Editing a minibinder against an AraC-type domain

The target is an AraC-type arabinose-binding/dimerisation domain-containing protein from Bacillota.

Target sequence: MVEQIFKLTGGNDKVVEKVILDENLHYMHVIINQSDGFPEHFTNAVVYMTVVRGIVSLKLSDQDYYAYPAGTVLKIPINTKMVLNNFNPETLELILIKAPPPAELPE

Starting binder: NEAEEFLKLFEEIKKEIDEKAEDPKFIKKVIFTFSDALKKYQQEMSEKEFKEASRKLGKLLQIASEIGKDKKAPKKFVKVAKELIKLLEKILNR

A model of the two together, with the target as the first chain:
Amino acid sequence: MVEQIFKLTGGNDKVVEKVILDENLHYMHVIINQSDGFPEHFTNAVVYMTVVRGIVSLKLSDQDYYAYPAGTVLKIPINTKMVLNNFNPETLELILIKAPPPAELPE
Amino acid sequence: NEAEEFLKLFEEIKKEIDEKAEDPKFIKKVIFTFSDALKKYQQEMSEKEFKEASRKLGKLLQIASEIGKDKKAPKKFVKVAKELIKLLEKILNR
Repeated sequence: MVEQIFKLTGGNDKVVEKVILDENLHYMHVIINQSDGFPEHFTNAVVYMTVVRGIVSLKLSDQDYYAYPAGTVLKIPINTKMVLNNFNPETLELILIKAPPPAELPE
Repeated sequence: NEAEEFLKLFEEIKKEIDEKAEDPKFIKKVIFTFSDALKKYQQEMSEKEFKEASRKLGKLLQIASEIGKDKKAPKKFVKVAKELIKLLEKILNR
């Protein structure tokens, strides 16, 4: 079999999982519920973010919060100040791809 | 149709929001209504319209998290919700 198969954890429980960590990219899967999020940090790679379910609230650089629904794909530059929250009662599910990958493993 | 259903929901929200801006069930209804409209109609929005709707919804969600903690938050919630309704009504009526 030439393909490699990876499976995403399902459901609504909190998940932060590193699905693929190779030389081409880091592929991350996140499930978070209301009032959860990631505190202020700077991106260590270009981040390609897909909103799979729910609504992400993002504060990037010196911008206000923007809310992005499912079906949105975001490209976030490297070294961008970022705060990520789920302020919505609906479960938030994200795919995050770092390409090229950072020199260290993603958190 | 779906657009008419959302327009009806926006009218209901406008009628109730001044009195119910601190009611958690009503706040949740407002947030779900706007998020659902944004999800279903995002492909029919220009980039400028989508950015503005996303910004107003982002502000609205942040304000909602402050209700019960900041006594100015309910009035801000009403203002931003009405602004977002105007934007969404314009999109749905064309």

Every structure and binding outcome here is a computed prediction, and none is a measurement.

1. Q: In the starting binder, our first reference, Phe32 on helix 2 rests against target Pro89. What does p.Phe32Tyr do to affinity? A: It has no discernible predicted effect, so the reference stays. The tyrosine meets target Glu90 instead, and binder Lys39 gains target Ala70, apparently an even trade.

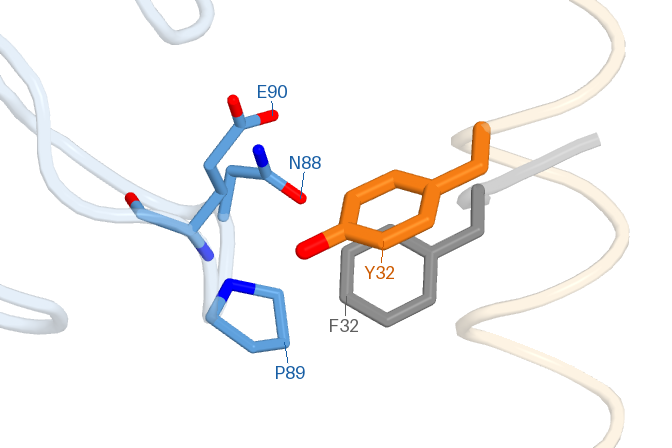
The p.Phe32Tyr edit near target Asn88, Pro89 and Glu90, with the old side chain gray, the new one orange and target residues blue. These views use one predicted model apiece and draw its polar contacts as dashes; only those that persist from model to model count as bonds in the text.

2. Q: On helix 2, binder Lys39 touches target Pro69, and binder Gln42 hydrogen-bonds to the target's Ala70 backbone. Does p.Lys39Met/p.Gln42Leu weaken binding? A: Predicted binding is equivalent, and neither edit is kept. Methionine covers target Pro69 and Ala70, while leucine meets target Gly71. Added nonpolar contact may offset the lost hydrogen bond.

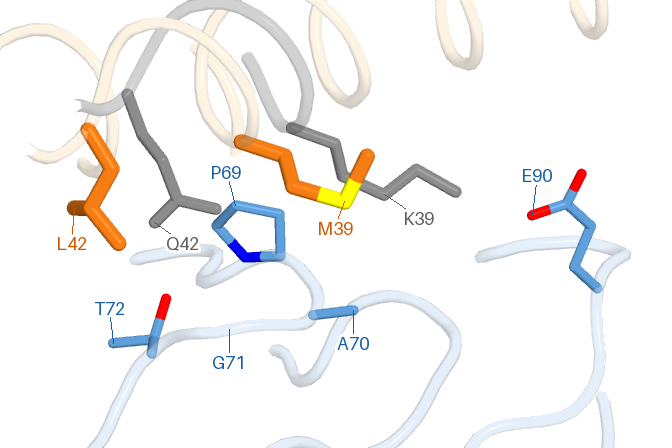
The p.Lys39Met/p.Gln42Leu edits beside target Pro69, Ala70 and Gly71.

3. Q: Binder Gln42 bonds to target Ala70, while binder Lys51 on helix 3 grazes target Tyr66. Is p.Gln42His/p.Lys51His neutral for binding? A: No, it is predicted to be detrimental and is dropped. The histidines only brush target Gly71 and Tyr66, respectively. Losing the hydrogen bond without compensating packing may be the cost, though neither edit is tested alone.

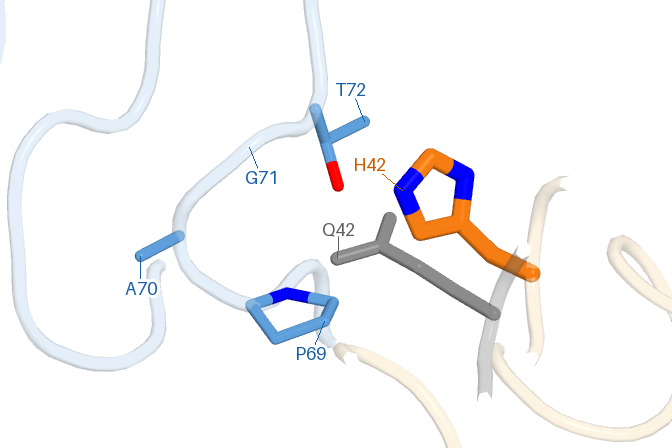
The p.Gln42His edit beside target Pro69, Ala70, Gly71 and Thr72.

4. Q: Binder Lys39 touches target Pro69, and binder Gln62 on helix 3 lies against target Tyr65. Will the target be bound less tightly after p.Lys39Gln/p.Gln62His? A: No, more tightly in the prediction, and this design becomes the reference. Both contacts survive, with the new glutamine adding target Ala70 and the histidine adding target Phe87. Either addition could contribute.

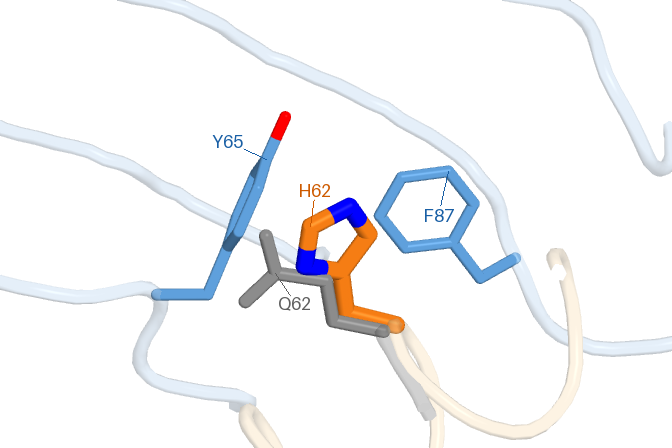
The p.Gln62His edit with target Tyr65 and Phe87.

5. Q: Binder Lys51 only skims target Tyr66. How would a design differing by just p.Lys51Leu compare? A: Its predicted affinity is comparable, and the reference stands. Leucine makes glancing contact with target Tyr66 and Tyr68, probably too little for its greasy surface to matter.

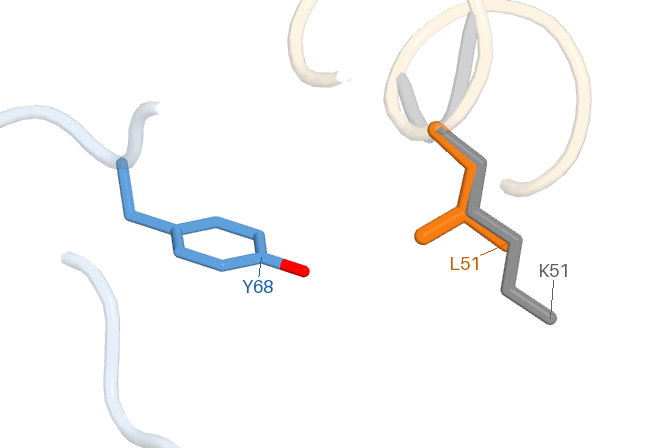
The p.Lys51Leu edit near target Tyr68.

6. Q: Binder Phe50 on helix 3 nestles against target Tyr68, Pro69 and Thr72. How does p.Phe50Pro affect affinity? A: Predicted affinity falls sharply, and the edit is discarded. No reliable bound arrangement emerges. Proline removes the aromatic ring and lacks the backbone NH that helices use for hydrogen bonding, so both packing and helix shape may suffer.

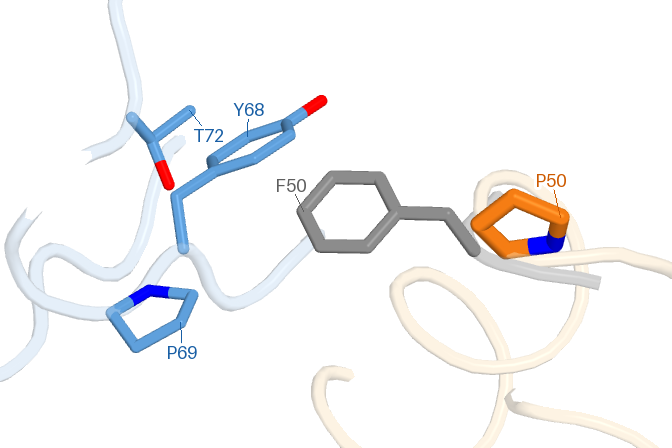
The p.Phe50Pro edit with target Tyr68, Pro69 and Thr72.

7. Q: Binder Arg55 on helix 3 leans on target Tyr66. Does p.Arg55His make a weaker binder? A: It is predicted to be stronger, in fact, and becomes the reference. Histidine keeps that contact and adds a hydrogen bond to target Asp64. Its compact ring probably places a polar nitrogen better than the long, flexible arginine does.

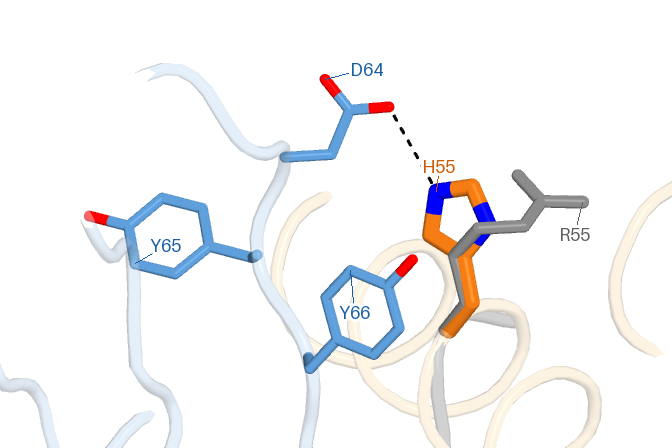
The p.Arg55His edit with target Asp64, Tyr65 and Tyr66.

8. Q: Binder His62 contacts target Tyr65 and Phe87. Is the reversal p.His62Gln neutral? A: No, predicted binding worsens, so histidine stays. Glutamine reaches only target Tyr65, and binder Ser65 also loses target Phe87. This isolates a benefit of the histidine from design 4, plausibly because its flat ring suits these aromatic neighbours.

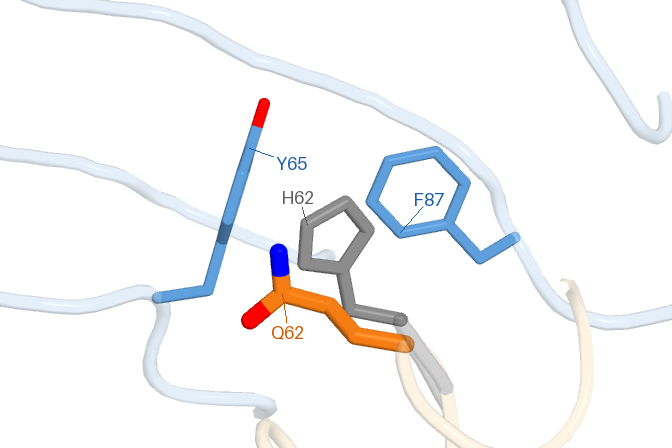
The p.His62Gln edit beside target Tyr65 and Phe87.

9. Q: Binder Gly58 on helix 3 lightly brushes target Tyr65, Tyr66 and Ala67. Will binding be looser after p.Gly58Ile? A: Yes, far looser by prediction, and glycine stays. The binder can no longer be placed with confidence. The helix probably runs too close to the target here to fit a branched side chain.

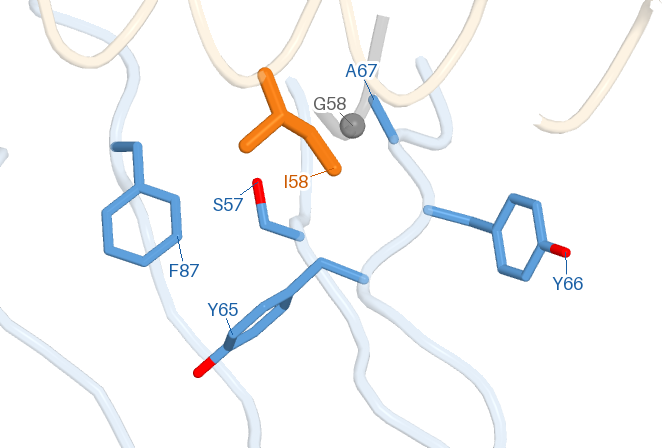
The p.Gly58Ile edit among target Ser57, Tyr65, Tyr66, Ala67 and Phe87.

10. Q: Binder Lys28 on helix 2 lies against target Pro89. How would a version with p.Lys28Arg compare? A: Expected affinity is roughly unchanged, and the reference holds. Arginine makes the same contact, suggesting that either long, positively charged side chain serves.

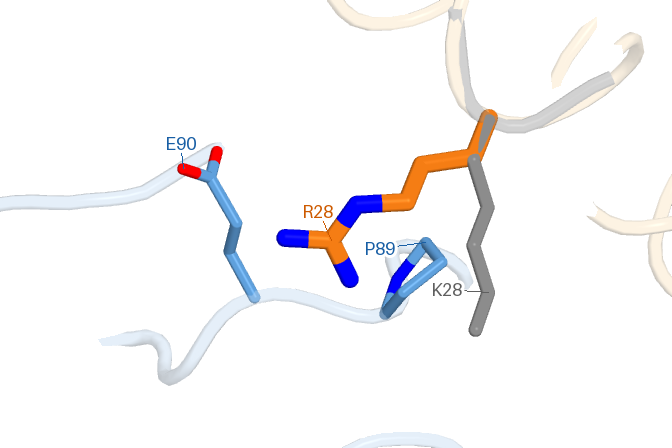
The p.Lys28Arg edit near target Pro89 and Glu90.

11. Q: Binder Leu38 on helix 2 sits against target Pro69. What is the effect of p.Leu38Phe? A: Predicted affinity increases, giving a new reference. Phenylalanine has the same partner, so the contacts alone do not explain the gain. Aromatic faces often stack well against proline rings, which may apply here.

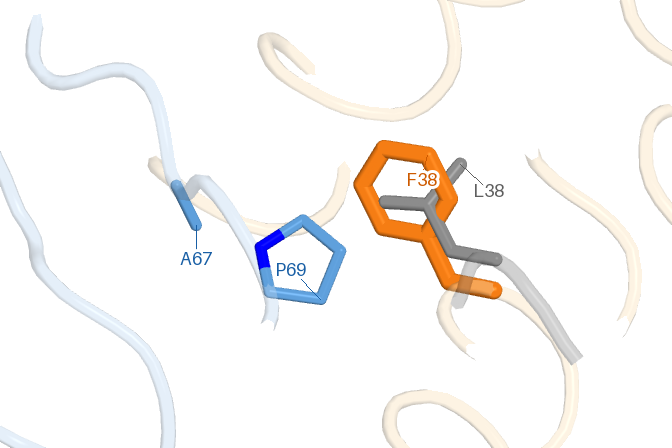
The p.Leu38Phe edit with target Ala67 and Pro69.

12. Q: Binder Ser35 on helix 2 touches target Ile55. Does p.Ser35Asn weaken binding? A: Modelled binding is equivalent, so serine stays. Asparagine keeps the contact and hydrogen-bonds to target Asn88. Binder Phe50 and Leu61 gain target Pro69 and Asn88, respectively, while binder Lys28 and Phe32 lose target Pro89 and Glu90. The changes seem to cancel.

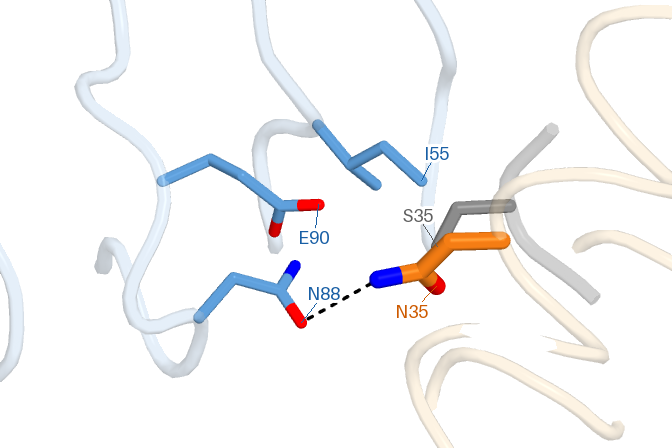
The p.Ser35Asn edit with target Ile55, Asn88 and Glu90.

13. Q: Binder Asp18 on helix 1 has no lasting target contact, while binder Phe32 touches target Pro89 and Glu90. Is p.Asp18Glu/p.Phe32Arg neutral? A: Yes, in the prediction, and the reference is unchanged. Neither new residue steadily engages the target, but binder Ile31 picks up target Pro89, perhaps covering for the missing ring.

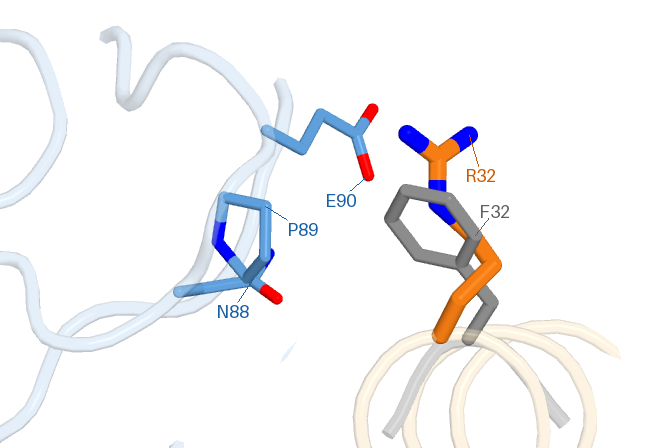
The p.Phe32Arg edit near target Asn88, Pro89 and Glu90.

14. Q: Binder His55 engages target Asp64 and Tyr66, and binder His62 meets target Tyr65 and Phe87. Will the target be held less tightly after p.His55Val/p.His62Leu? A: Yes, predicted binding is much weaker, and both histidines stay. The aromatic partners remain, but the bond to target Asp64 disappears. Binder Gln42 and Ser54 each lose a hydrogen bond to the target backbone, and binder Phe32 leaves target Pro89. Nonpolar packing apparently cannot make up for this, though the blame cannot be divided between the edits.

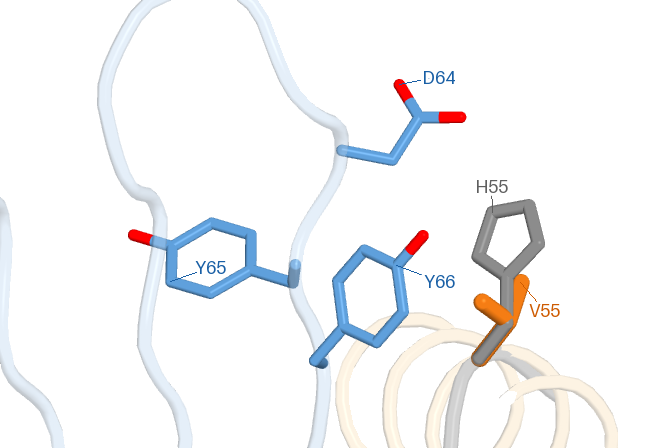
The p.His55Val edit beside target Asp64, Tyr65 and Tyr66.

15. Q: Binder Phe32 touches target Pro89 and Glu90, while binder Ser54 on helix 3 contacts target Tyr66 and hydrogen-bonds to the target's Ala67 backbone. How would p.Phe32Lys/p.Ser54Tyr compare with the reference? A: Predicted affinity is far lower, and the pair is dropped. No trustworthy complex emerges. Since binder position 32 tolerates other replacements, the likelier cause is bulky tyrosine crowding the serine's close approach.

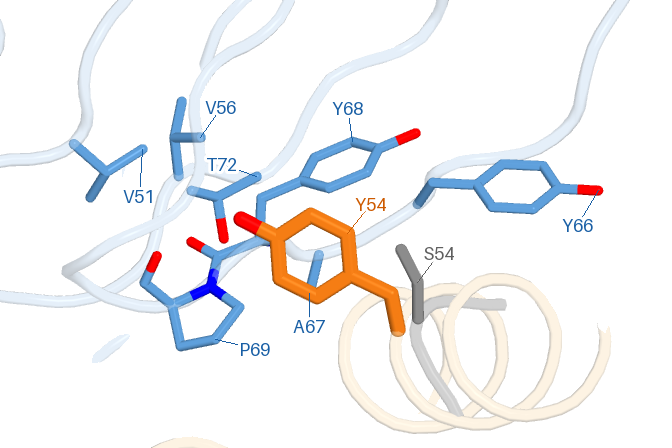
The p.Ser54Tyr edit, laid onto the reference's pose, near target Tyr66, Ala67 and Tyr68.

16. Q: Binder Gln42 bonds to target Ala70, while binder His55 bonds to target Asp64 and touches target Tyr66. What does p.Gln42Thr/p.His55Phe do to affinity? A: Computed affinity decreases, so the reference stays. Threonine merely grazes target Pro69, and phenylalanine keeps both of histidine's partners without the hydrogen bond. Binder Phe32 and Gln39 lose target Pro89 and Pro69, respectively. Either missing hydrogen bond could contribute to the decline.

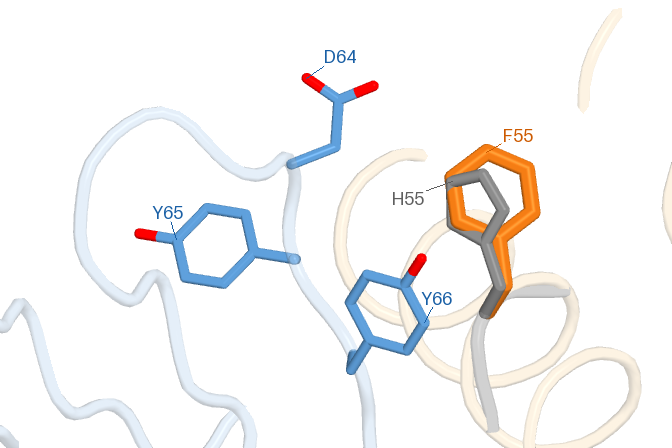
The p.His55Phe edit with target Asp64, Tyr65 and Tyr66.

17. Q: Binder His55 engages target Asp64 and Tyr66, while binder Leu61 on helix 3 skims target Ile55, Ser57, Ala67 and Phe87. Does p.His55Phe/p.Leu61Ile make a weaker binder? A: Yes, far weaker by prediction, and it is set aside. Phenylalanine retains only target Tyr66, while isoleucine meets target Phe87 and Asn88. Binder Ser54 loses a bond to target Ala67, and binder Phe32 and His62 lose target Pro89 and Phe87, respectively. Isoleucine's branching near the backbone may shift the helix, compounding the loss of histidine.

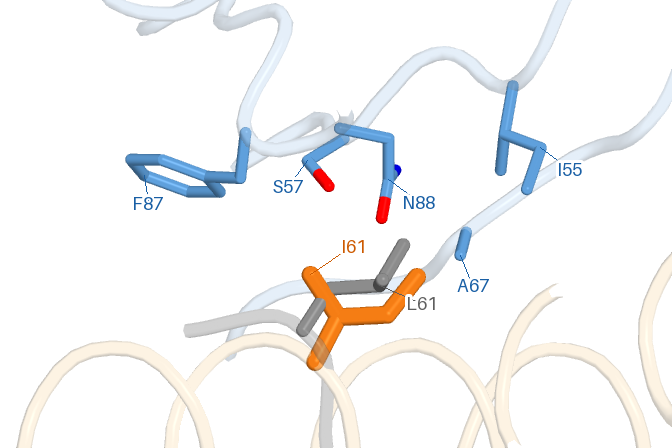
The p.Leu61Ile edit among target Ile55, Ser57, Ala67, Phe87 and Asn88.

18. Q: Binder Ser35 rests against target Ile55. Is p.Ser35Trp neutral for binding? A: Yes, it is predicted to be neutral and is not kept. Tryptophan spreads across target Gly54, Ile55 and Glu90, and binder Phe50 and Leu61 gain target Pro69 and Ile55, respectively. Binder Gln39 trades target Pro69 for a bond to the target's Ala70 backbone, while binder Phe32 loses both its partners. The large ring seems mainly to redistribute contact.

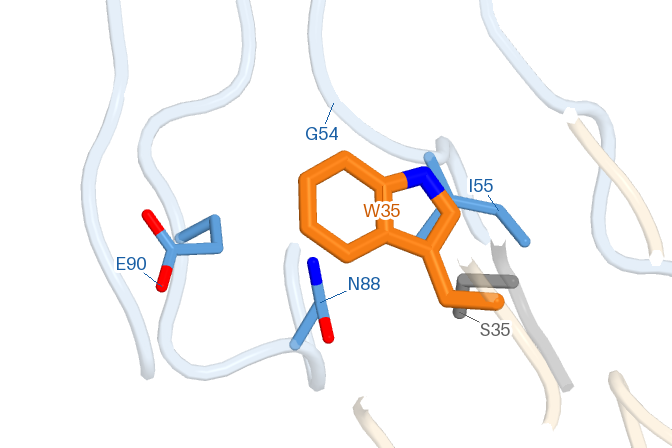
The p.Ser35Trp edit with target Gly54, Ile55, Asn88 and Glu90.

The best design is design 11, which carries p.Leu38Phe/p.Lys39Gln/p.Arg55His/p.Gln62His and is predicted to bind far better than the start, with a confidently modelled interface.

Final binder: NEAEEFLKLFEEIKKEIDEKAEDPKFIKKVIFTFSDAFQKYQQEMSEKEFKEASHKLGKLLHIASEIGKDKKAPKKFVKVAKELIKLLEKILNR

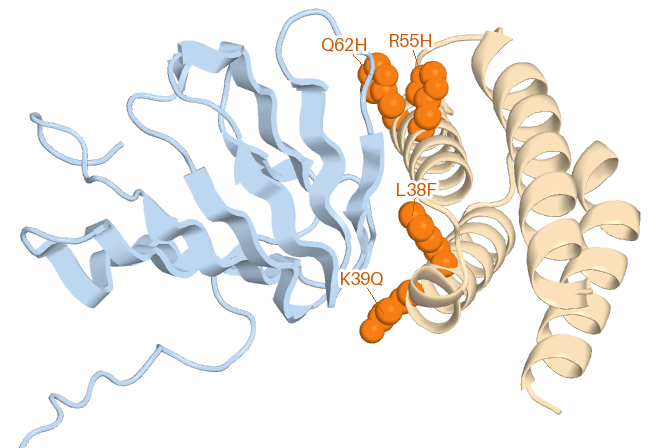
The whole final complex, with the target pale blue, the binder pale orange and side chains that differ from the start as orange spheres.

So what does this target want? On binder helix 3, the predictions favor histidine at 55, bonding to target Asp64 beside target Tyr66, and histidine at 62, against target Tyr65 and Phe87. They also favor keeping binder Phe50 against target Tyr68, along with small residues where the helix comes close: binder Gly58, and binder Ser54 with its bonds to the target's Ala67 backbone.

On binder helix 2, they favor phenylalanine at 38 against target Pro69. Binder Gln42 supplies a bond to the target's Ala70 backbone, although leucine there does as well when paired with methionine at 39. Binder Gln39 is carried along without separate evidence of benefit, and binder positions 28, 32, 35 and 51 accept some replacements without gain.

The predictions argue against proline at binder position 50, bulk at 58 and probably 54, and nonpolar replacements for the histidines, though the last two warnings rest on paired edits.